# Shaping a minibinder against a sesame DUF4283 protein

The target was a DUF4283 domain-containing protein from Sesamum, of which the sequence used may represent one domain. Its binding site spanned several strands and neighbouring loops and helices, mixing hydrophobic and charged residues.

Target sequence: MARRVWIAGFYVVGRVLSSKPFHPEALQSTLRMAFNPGKGMDFKMIEGDRFLLQFFHSLDRERVLARSPWAYDKNLVILAPVDYEDNPNLVDFKFL

The starting binder had 63 residues and three helices: MTLDELELEAVRVNVRRRPGDAGFYMEKVREFRAEAKEKSAEDYRFFSALLEILEEIEAEHAQ

Folding the sequences together gives this model.
């Protein structure tokens, strides 16, 4: 069965500007609390000290982007919207 | 678009929306640009491009 969960969402790529290591689970928990997405959110660490967020409603992504800048432990967090069609390598589509 | 290009554009959009935030971005970006200077030419270029965007917006806001 083909599945399109990751490509059917509203994506954000994030980057934490930190000179010190950070724990992905602590970051994820903090972001979920701060963003409080109404329809949920998935989180995945990716290369280059970046992470990928998948929202399931456009308003959840809009709110997060509009309330920039975000900080994690006093580090700047850069968030950028990403569309699957423009960056297919960023989004895992093995479920097709 | 590359992830760097997406991030540069995202910061541009955010700071144009709230120009008063430019100083916070510039403070952090300068720190990471300085750190990158001896470690990563790619990162140095990225943070230099980002700082240029922030300076442009701040100059527009000050007028």
């Amino acid at each position: 069965m083909a599945r399109r969960v990751w490509i059917a969402g509203f994506y954000v790529v994030g980057r934490v500007l930190s000179s010190k290591p950070f724990h992905p689970e602590a970051l994820q928990s903090t972001l979920r609390m701060a963003f409080n997405p109404g329809k949920g959110m998935d989180f995945k660490m990716i290369e280059g000290d970046r992470f990928l967020l998948q929202f399931f409603h456009s308003l959840d992504r809009e709110r997060v982007l509009a309330r920039s800048p975000w900080a994690y432990d006093k580090n700047l967090v850069i968030l950028a919207p990403v569309d699957y069609e423009d960056n297919p390598n960023l989004v895992d589509f093995k479920f097709l | 678009m590359t992830l760097d290009e997406l991030e540069l554009e995202a910061v541009r959009v955010n700071v144009r929306r709230r120009p008063g935030d430019a100083g916070f971005y510039m403070e952090k970006v300068r720190e990471f640009r300085a750190e990158a200077k001896e470690k990563s030419a790619e990162d140095y270029r990225f943070f230099s491009a980002l700082l240029e965007i922030l300076e442009e917006i701040e100059a527009e806001h000050a007028q």

All structures and binding effects described here were computed rather than measured, so however plausible, they remain predictions. Mutations always refer to the binder, and each variant was made from, and compared with, the best design so far.

## Variant 1

The mutations p.Leu3Val/p.Glu7Asp/p.Phe24Tyr were predicted to weaken binding greatly. In the binder's first helix, Leu3 had rested against target Val13 and Arg50, while Glu7 formed salt bridges with target Arg15 and Arg50. Binder Phe24 had no stable partner. Shorter side chains at 3 and 7 may have fallen out of reach, but no reliable bound arrangement emerged to show this.

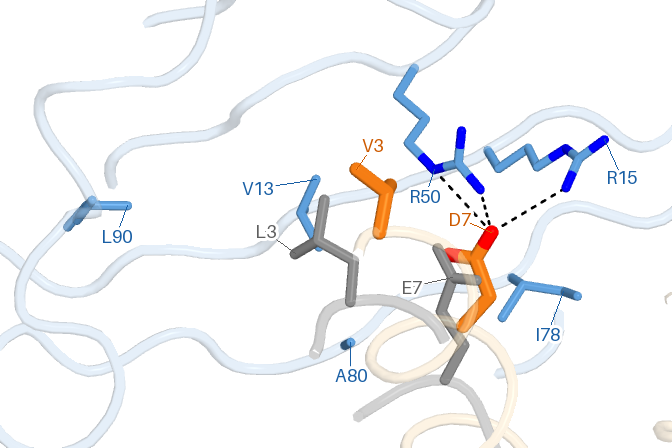
The p.Glu7Asp/p.Leu3Val sites, with old side chains gray, new ones orange, and target residues including Val13, Arg15 and Arg50 blue. Here and below, any dashes link polar atoms that lie close in one sampled model; only those that persist from model to model count as bonds in the text.

## Variant 2

Weaker binding was predicted for p.Arg18His/p.Phe32Glu. Arg18, in a binder loop, had hydrogen-bonded to the backbone of target Ser68, which histidine only grazed. In the second helix, Glu32 kept phenylalanine's contacts with target Leu17 and Ser18 and bonded to the Ser19 backbone. That bond apparently could not offset losing arginine's or placing a charge beside leucine.

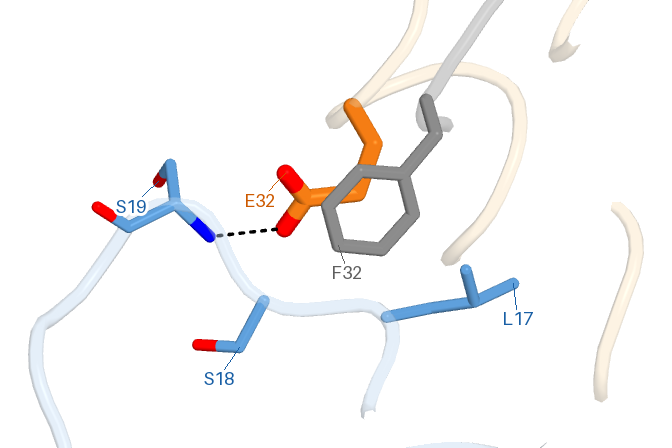
The p.Phe32Glu site beside target Leu17, Ser18 and Ser19.

## Variant 3

With p.Leu6Tyr/p.Ala10Gly/p.Phe47Tyr, predicted binding was essentially unchanged. Binder position 6 still only skimmed the target, Gly10 lost alanine's contact with target Ala80, and Tyr47, in the third helix, met target Leu17 as phenylalanine had. Gains elsewhere, including binder Val11 against target Pro69, may have balanced the missing methyl group. The starting design was retained.

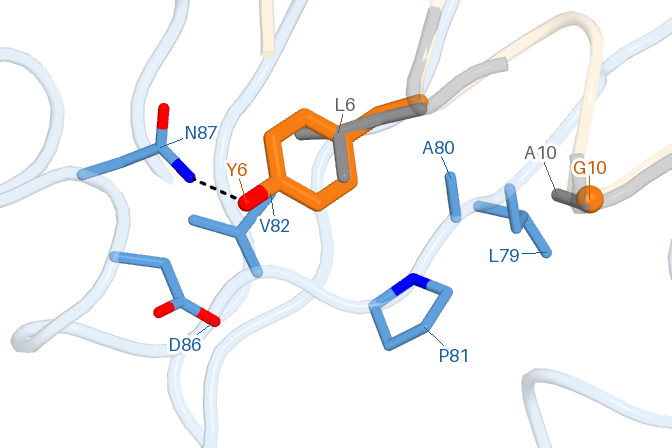
The p.Leu6Tyr/p.Ala10Gly sites with target Ala80, Pro81, Val82 and Asn87.

## Variant 4

The combination p.Arg18Glu/p.Phe32Ile/p.Phe47Val/p.Leu50Gln was predicted to weaken binding severely, and the binder could not be placed reliably. Both phenylalanines had touched target Leu17, and Leu50 had brushed target Ile78. Glutamate cannot donate arginine's hydrogen bond to the target Ser68 backbone, one possible cause among the simultaneous changes.

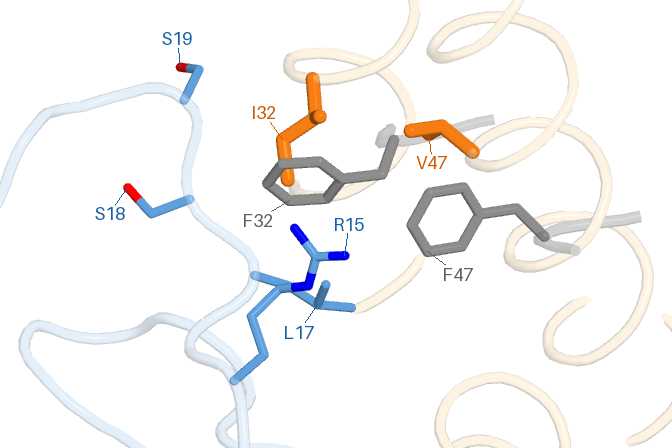
The p.Phe32Ile/p.Phe47Val sites with target Arg15, Leu17, Ser18 and Ser19.

## Variant 5

The pair p.Glu31Lys/p.Glu42Asp was predicted to strengthen binding and was carried forward. Neither position, in the second and third helices respectively, held a stable contact before or after. Elsewhere, binder Val11 gained packing against target Pro69, and binder Asn14 bonded to the target Ser68 backbone. The contacts did not explain how the mutations brought this about.

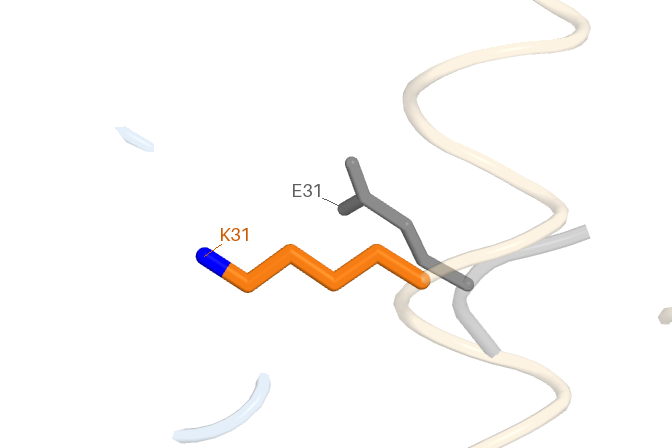
The p.Glu31Lys site, with no target residue near enough to draw.

## Variant 6

Predicted binding weakened sharply with p.Leu3Asp/p.Glu7Trp/p.Arg17Ile, leaving no trustworthy model of the complex. Binder Leu3 had lain against target Val13, Arg50 and Leu90, while binder Arg17 only grazed target Ala66. Aspartate probably suited the largely hydrophobic patch poorly, and tryptophan put a bulky ring where Glu7 had paired with the target arginines.

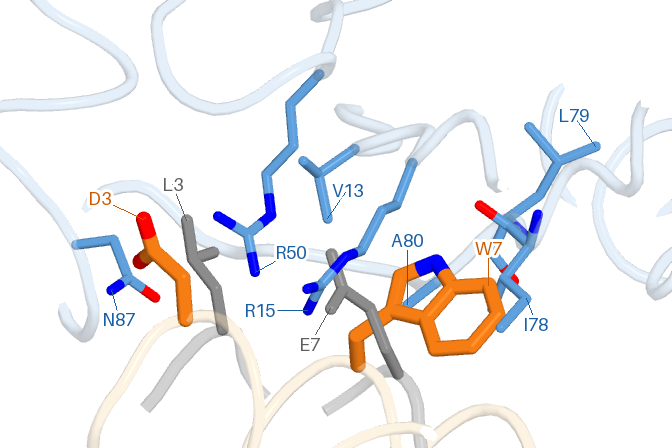
The p.Glu7Trp/p.Leu3Asp sites, laid onto the earlier pose, with target Val13, Arg15, Arg50 and Ile78.

## Variant 7

The mutations p.Leu6Val/p.Val11Lys/p.Arg18Tyr/p.Phe47Gly were predicted to weaken binding greatly. The binder sat differently, with position 6 now grazing target Met33. Position 11 lost target Pro69 and Ile78, position 18 its backbone bonds to target Ala66 and Ser68, and position 47 target Leu17. A charged lysine at a hydrophobic contact may have helped displace it.

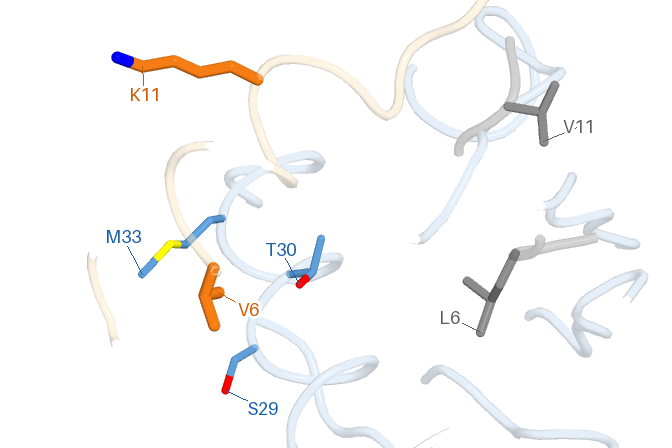
The p.Leu6Val/p.Val11Lys sites, with the old binder laid onto the new pose, near target Ser29, Thr30 and Met33.

## Variant 8

For p.Leu3Tyr/p.Glu7Leu/p.Phe32Ile/p.Asp43Asn, the prediction was stronger binding, and this became the best design so far. Tyr3 kept target Val13 and Leu90, reached Ile46 and Leu52, and hydrogen-bonded to the Leu90 backbone. Leu7 gave up glutamate's salt bridges and covered target Val13, Gly14 and Ile78. Ile32 lay against target Ser18 and Ser19, while Asn43 replaced a salt bridge to target Arg15 with a hydrogen bond.

The binder shifted, and its Asp42 now paired with target Arg50. Hydrophobic burial by the first helix, with charge pairing taken up by the third, plausibly explained the gain, though no mutation was tested alone.

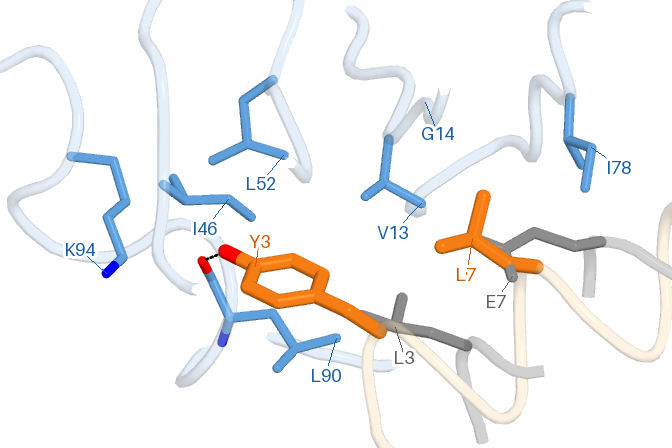
The p.Glu7Leu/p.Leu3Tyr sites with target Val13, Gly14, Ile46, Leu52, Ile78 and Leu90.

## Variant 9

Introducing p.Tyr3Leu/p.Lys39Arg/p.Phe47Ala left predicted binding about the same, and the variant was not kept. Leu3 retained target Val13 and Leu90 but lost tyrosine's other contacts, the loop residue Arg39 brushed target Ser19, and Ala47 no longer reached target Arg15 or Leu17. The binder moved, and new interactions, including a salt bridge from its Asp4 to target Arg15, may have compensated.

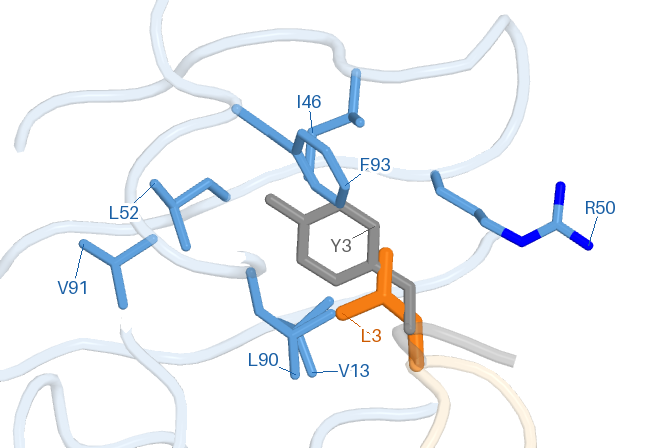
The p.Tyr3Leu site with target Val13, Ile46, Leu52 and Leu90.

## Variant 10

Much weaker binding was predicted for p.Tyr3Leu/p.Glu35Ser/p.Asp42Phe/p.Phe46Asp, which found no dependable placement. Binder Glu35 had hydrogen-bonded to target Ser19, Asp42 had paired with target Arg50, and Phe46 had leaned on target Arg15. Since Leu3 was tolerated in variant 9, disrupting these three contacts seemed the likelier cause.

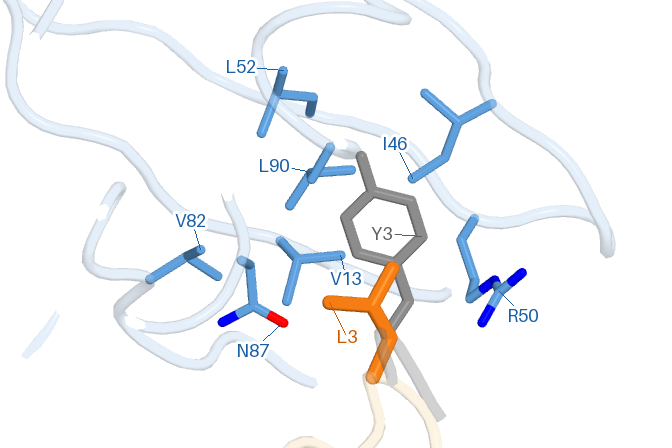
The p.Tyr3Leu site amid target Val13, Ile46, Arg50 and Leu90.

## Variant 11

The pair p.Tyr3Leu/p.Ile32Glu was predicted to weaken binding. Leu3 touched target Val13, Val82 and Phe93 but lacked tyrosine's hydrogen bond. Glu32 bonded to target Ser19, while binder Glu35 lost its own bond there. Exchanging one partner of that serine for another may not have repaid the cost of stripping water from a carboxylate.

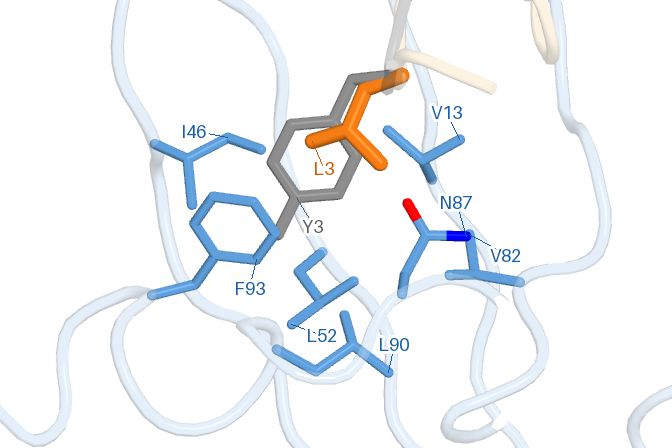
The p.Tyr3Leu site with target Val13, Val82, Leu90 and Phe93.

## Variant 12

With p.Ile32Tyr/p.Phe46Glu, binding was predicted to weaken greatly. Tyr32 lay against target Leu17 and Ser18, much as phenylalanine once had. Glu46 lost the ring's packing against target Arg15 without forming a salt bridge, and binder Asp42 parted from target Arg50. This suggested, without isolating it, that position 46 served better as a nonpolar surface than as a countercharge.

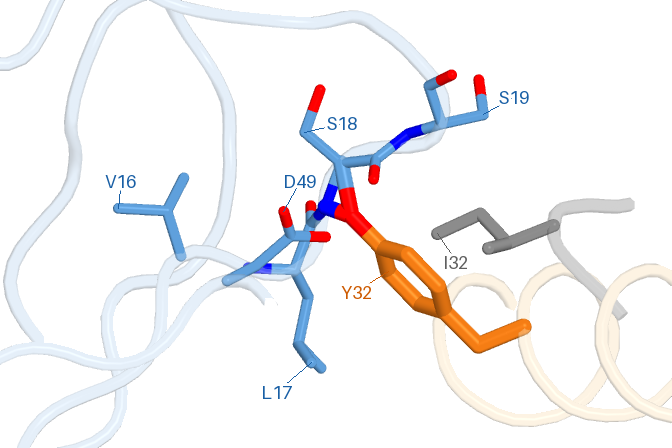
The p.Ile32Tyr site beside target Leu17, Ser18 and Ser19.

## Variant 13

The set p.Met1Phe/p.Tyr25Asp/p.Ile32Met/p.Phe47Lys was predicted to weaken binding severely and gave no credible complex. Binder Met1 had been peripheral, and Ile32 had met target Ser18 and Ser19. Tyr25 had covered target Leu76, and Phe47 target Arg15 and Leu17. Replacing both rings with charges probably suited those leucines poorly, and lysine may also have repelled the arginine.

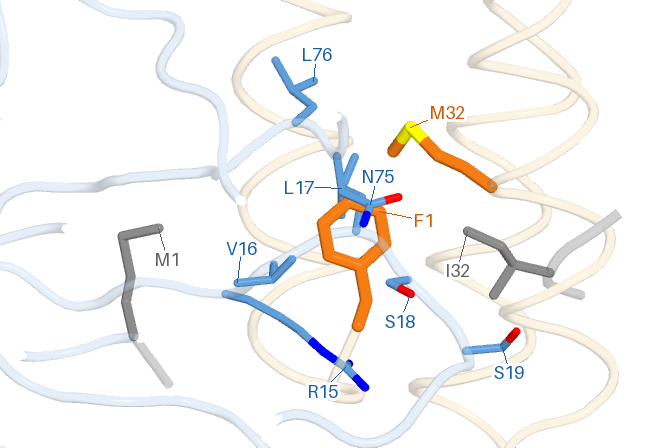
The p.Ile32Met/p.Met1Phe sites, laid onto the earlier pose, with target Leu17, Ser18, Ser19 and Leu76.

## Variant 14

Predicted binding was far weaker after p.Asp4Glu/p.Leu7Val/p.Ala10Ile/p.Asn14Leu, and the binder's position became uncertain. Along its first helix, Asp4 had paired with target Arg50, Leu7 had covered target Val13, Gly14 and Ile78, Ala10 had met target Ala80, and Asn14 had grazed target Ser68. Shortening position 7 while enlarging position 10 may have spoiled a close fit.

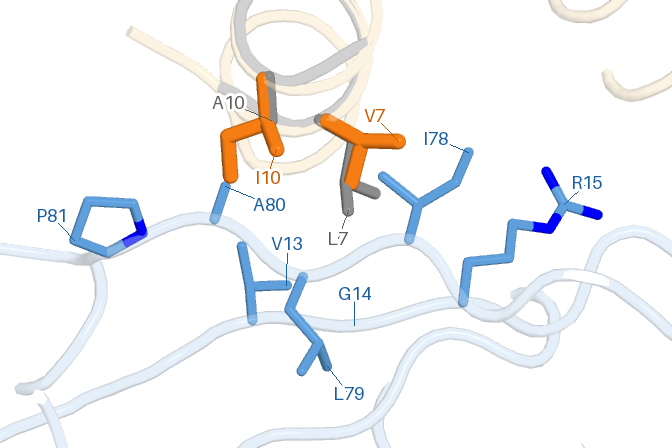
The p.Leu7Val/p.Ala10Ile sites, laid onto the earlier pose, with target Val13, Gly14, Ile78 and Ala80.

## Variant 15

The mutations p.Tyr3Gln/p.Asp4Glu/p.Leu7His were predicted to weaken binding drastically, with no convincing bound arrangement. Polar side chains replaced both residues that had covered target Val13, probably sacrificing hydrophobic burial. Binder Glu4 preserved the charge facing target Arg50, but it also appeared in variant 14, so its extra length could have contributed.

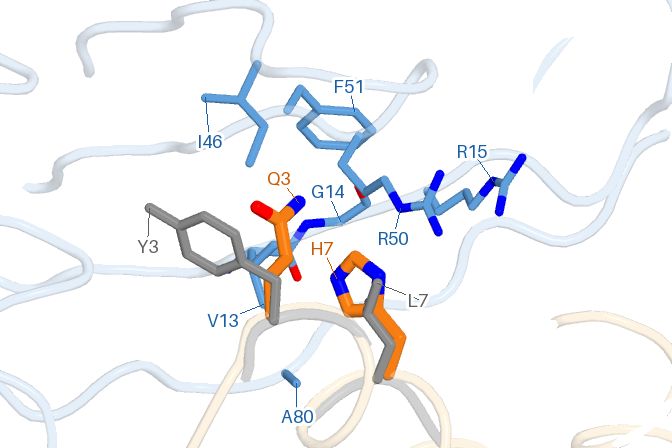
The p.Tyr3Gln/p.Leu7His sites, laid onto the earlier pose, with target Val13, Gly14, Ile46 and Arg50.

## Variant 16

The combination p.Val15Met/p.Ala22Val/p.Phe47Ala was predicted to strengthen binding and became the best design so far. In the first helix, the longer Met15 reached target Pro69, where valine had made no stable contact. Position 22 remained without a partner, and Ala47 gave up target Arg15 and Leu17.

As the binder shifted, its Asn14 bonded to the backbones of target Leu65 and Ser68, although its Tyr3 left target Leu90. A better fit around the proline's loop may have outweighed the losses, but the credit belonged to the set.

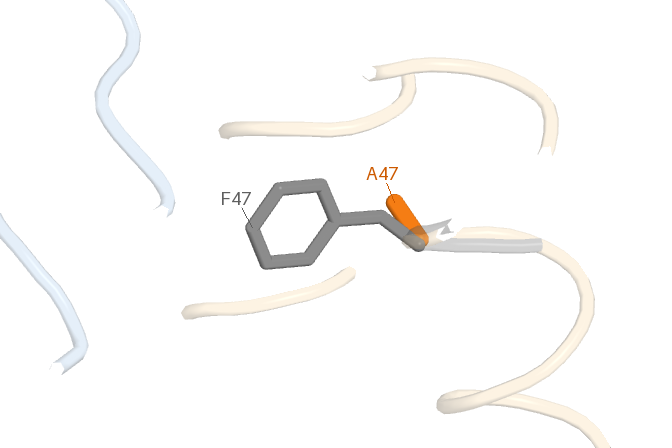
The p.Phe47Ala site, with the old binder laid onto the new pose and no target residue near enough to draw.

## Variant 17

Binding was predicted to weaken with p.Asp42Glu/p.Asn43Asp/p.Ala47Val. Glu42 preserved salt bridges to target Arg15 and Arg50, and Val47 gained contact with target Leu17. Asp43 paired with target Arg15 but lost asparagine's bond to the target Ser18 backbone and lay near target Asp49. Repulsion between these carboxylates may have outweighed the added contacts.

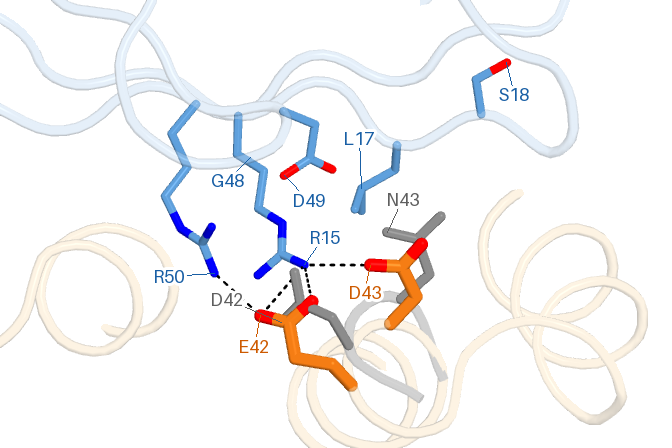
The p.Asn43Asp/p.Asp42Glu sites with target Arg15, Ser18, Asp49 and Arg50.

## Variant 18

The mutations p.Tyr3Phe/p.Arg18Thr/p.Glu35Arg were predicted to weaken binding. Lacking a hydroxyl, Phe3 still met target Val13 but lost hydrogen bonds to target Asn87 and Asn89. The short Thr18 lost arginine's bonds to the target Ala66 and Ser68 backbones, whereas Arg35 stayed in contact with target Ser19. The missing hydrogen bonds offered a plausible explanation.

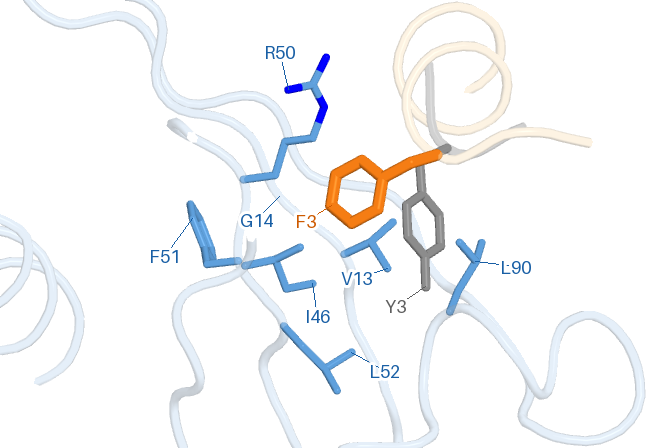
The p.Tyr3Phe site with target Val13, Gly14, Arg50 and Leu90.

## The final design and what the target favored

Variant 16 was the best overall, combining the mutations of variants 5, 8 and 16. Its interface was modelled with confidence, and it was predicted to bind far more strongly than the starting design.

Final sequence: MTYDELLLEAVRVNMRRRPGDVGFYMEKVRKIRAEAKEKSADNYRFASALLEILEEIEAEHAQ

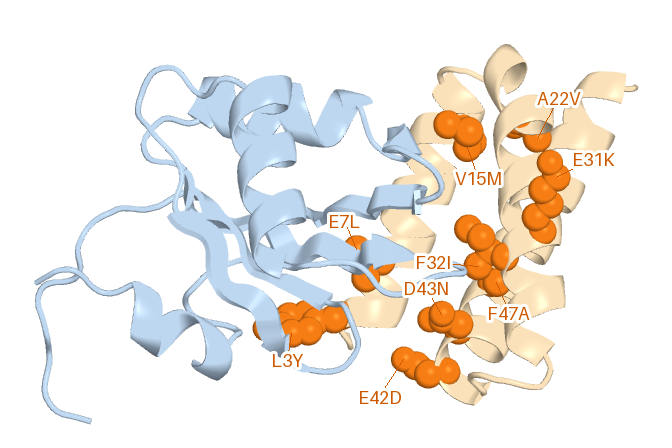
The final complex, with the target pale blue, the binder pale orange, and side chains differing from the start as orange spheres.

Because mutations always came in groups, preferences at single positions remained inferences. The predictions favored a largely hydrophobic first helix: Tyr3 against target Val13 and Ile46 with a hydroxyl for hydrogen bonding, Leu7 across the target strands, a small Ala10 against target Ala80, and Val11 and Met15 on target Pro69. Binder Tyr25, Ile32 and Phe46 extended this cover over target Leu76, Leu17 and Arg15, while a ring at position 47 was dispensable.

Around that core, the predictions favored aspartates at binder positions 4 and 42 facing the target arginines, a neutral Asn43 near target Asp49, and the hydrogen-bond donors Asn14 and Arg18 along the target backbone from Leu65 to Ser68. They disfavored variants that put charges at binder positions 3, 11, 25, 32 or 46, placed a shorter or aromatic side chain at 7, or gave up arginine at 18.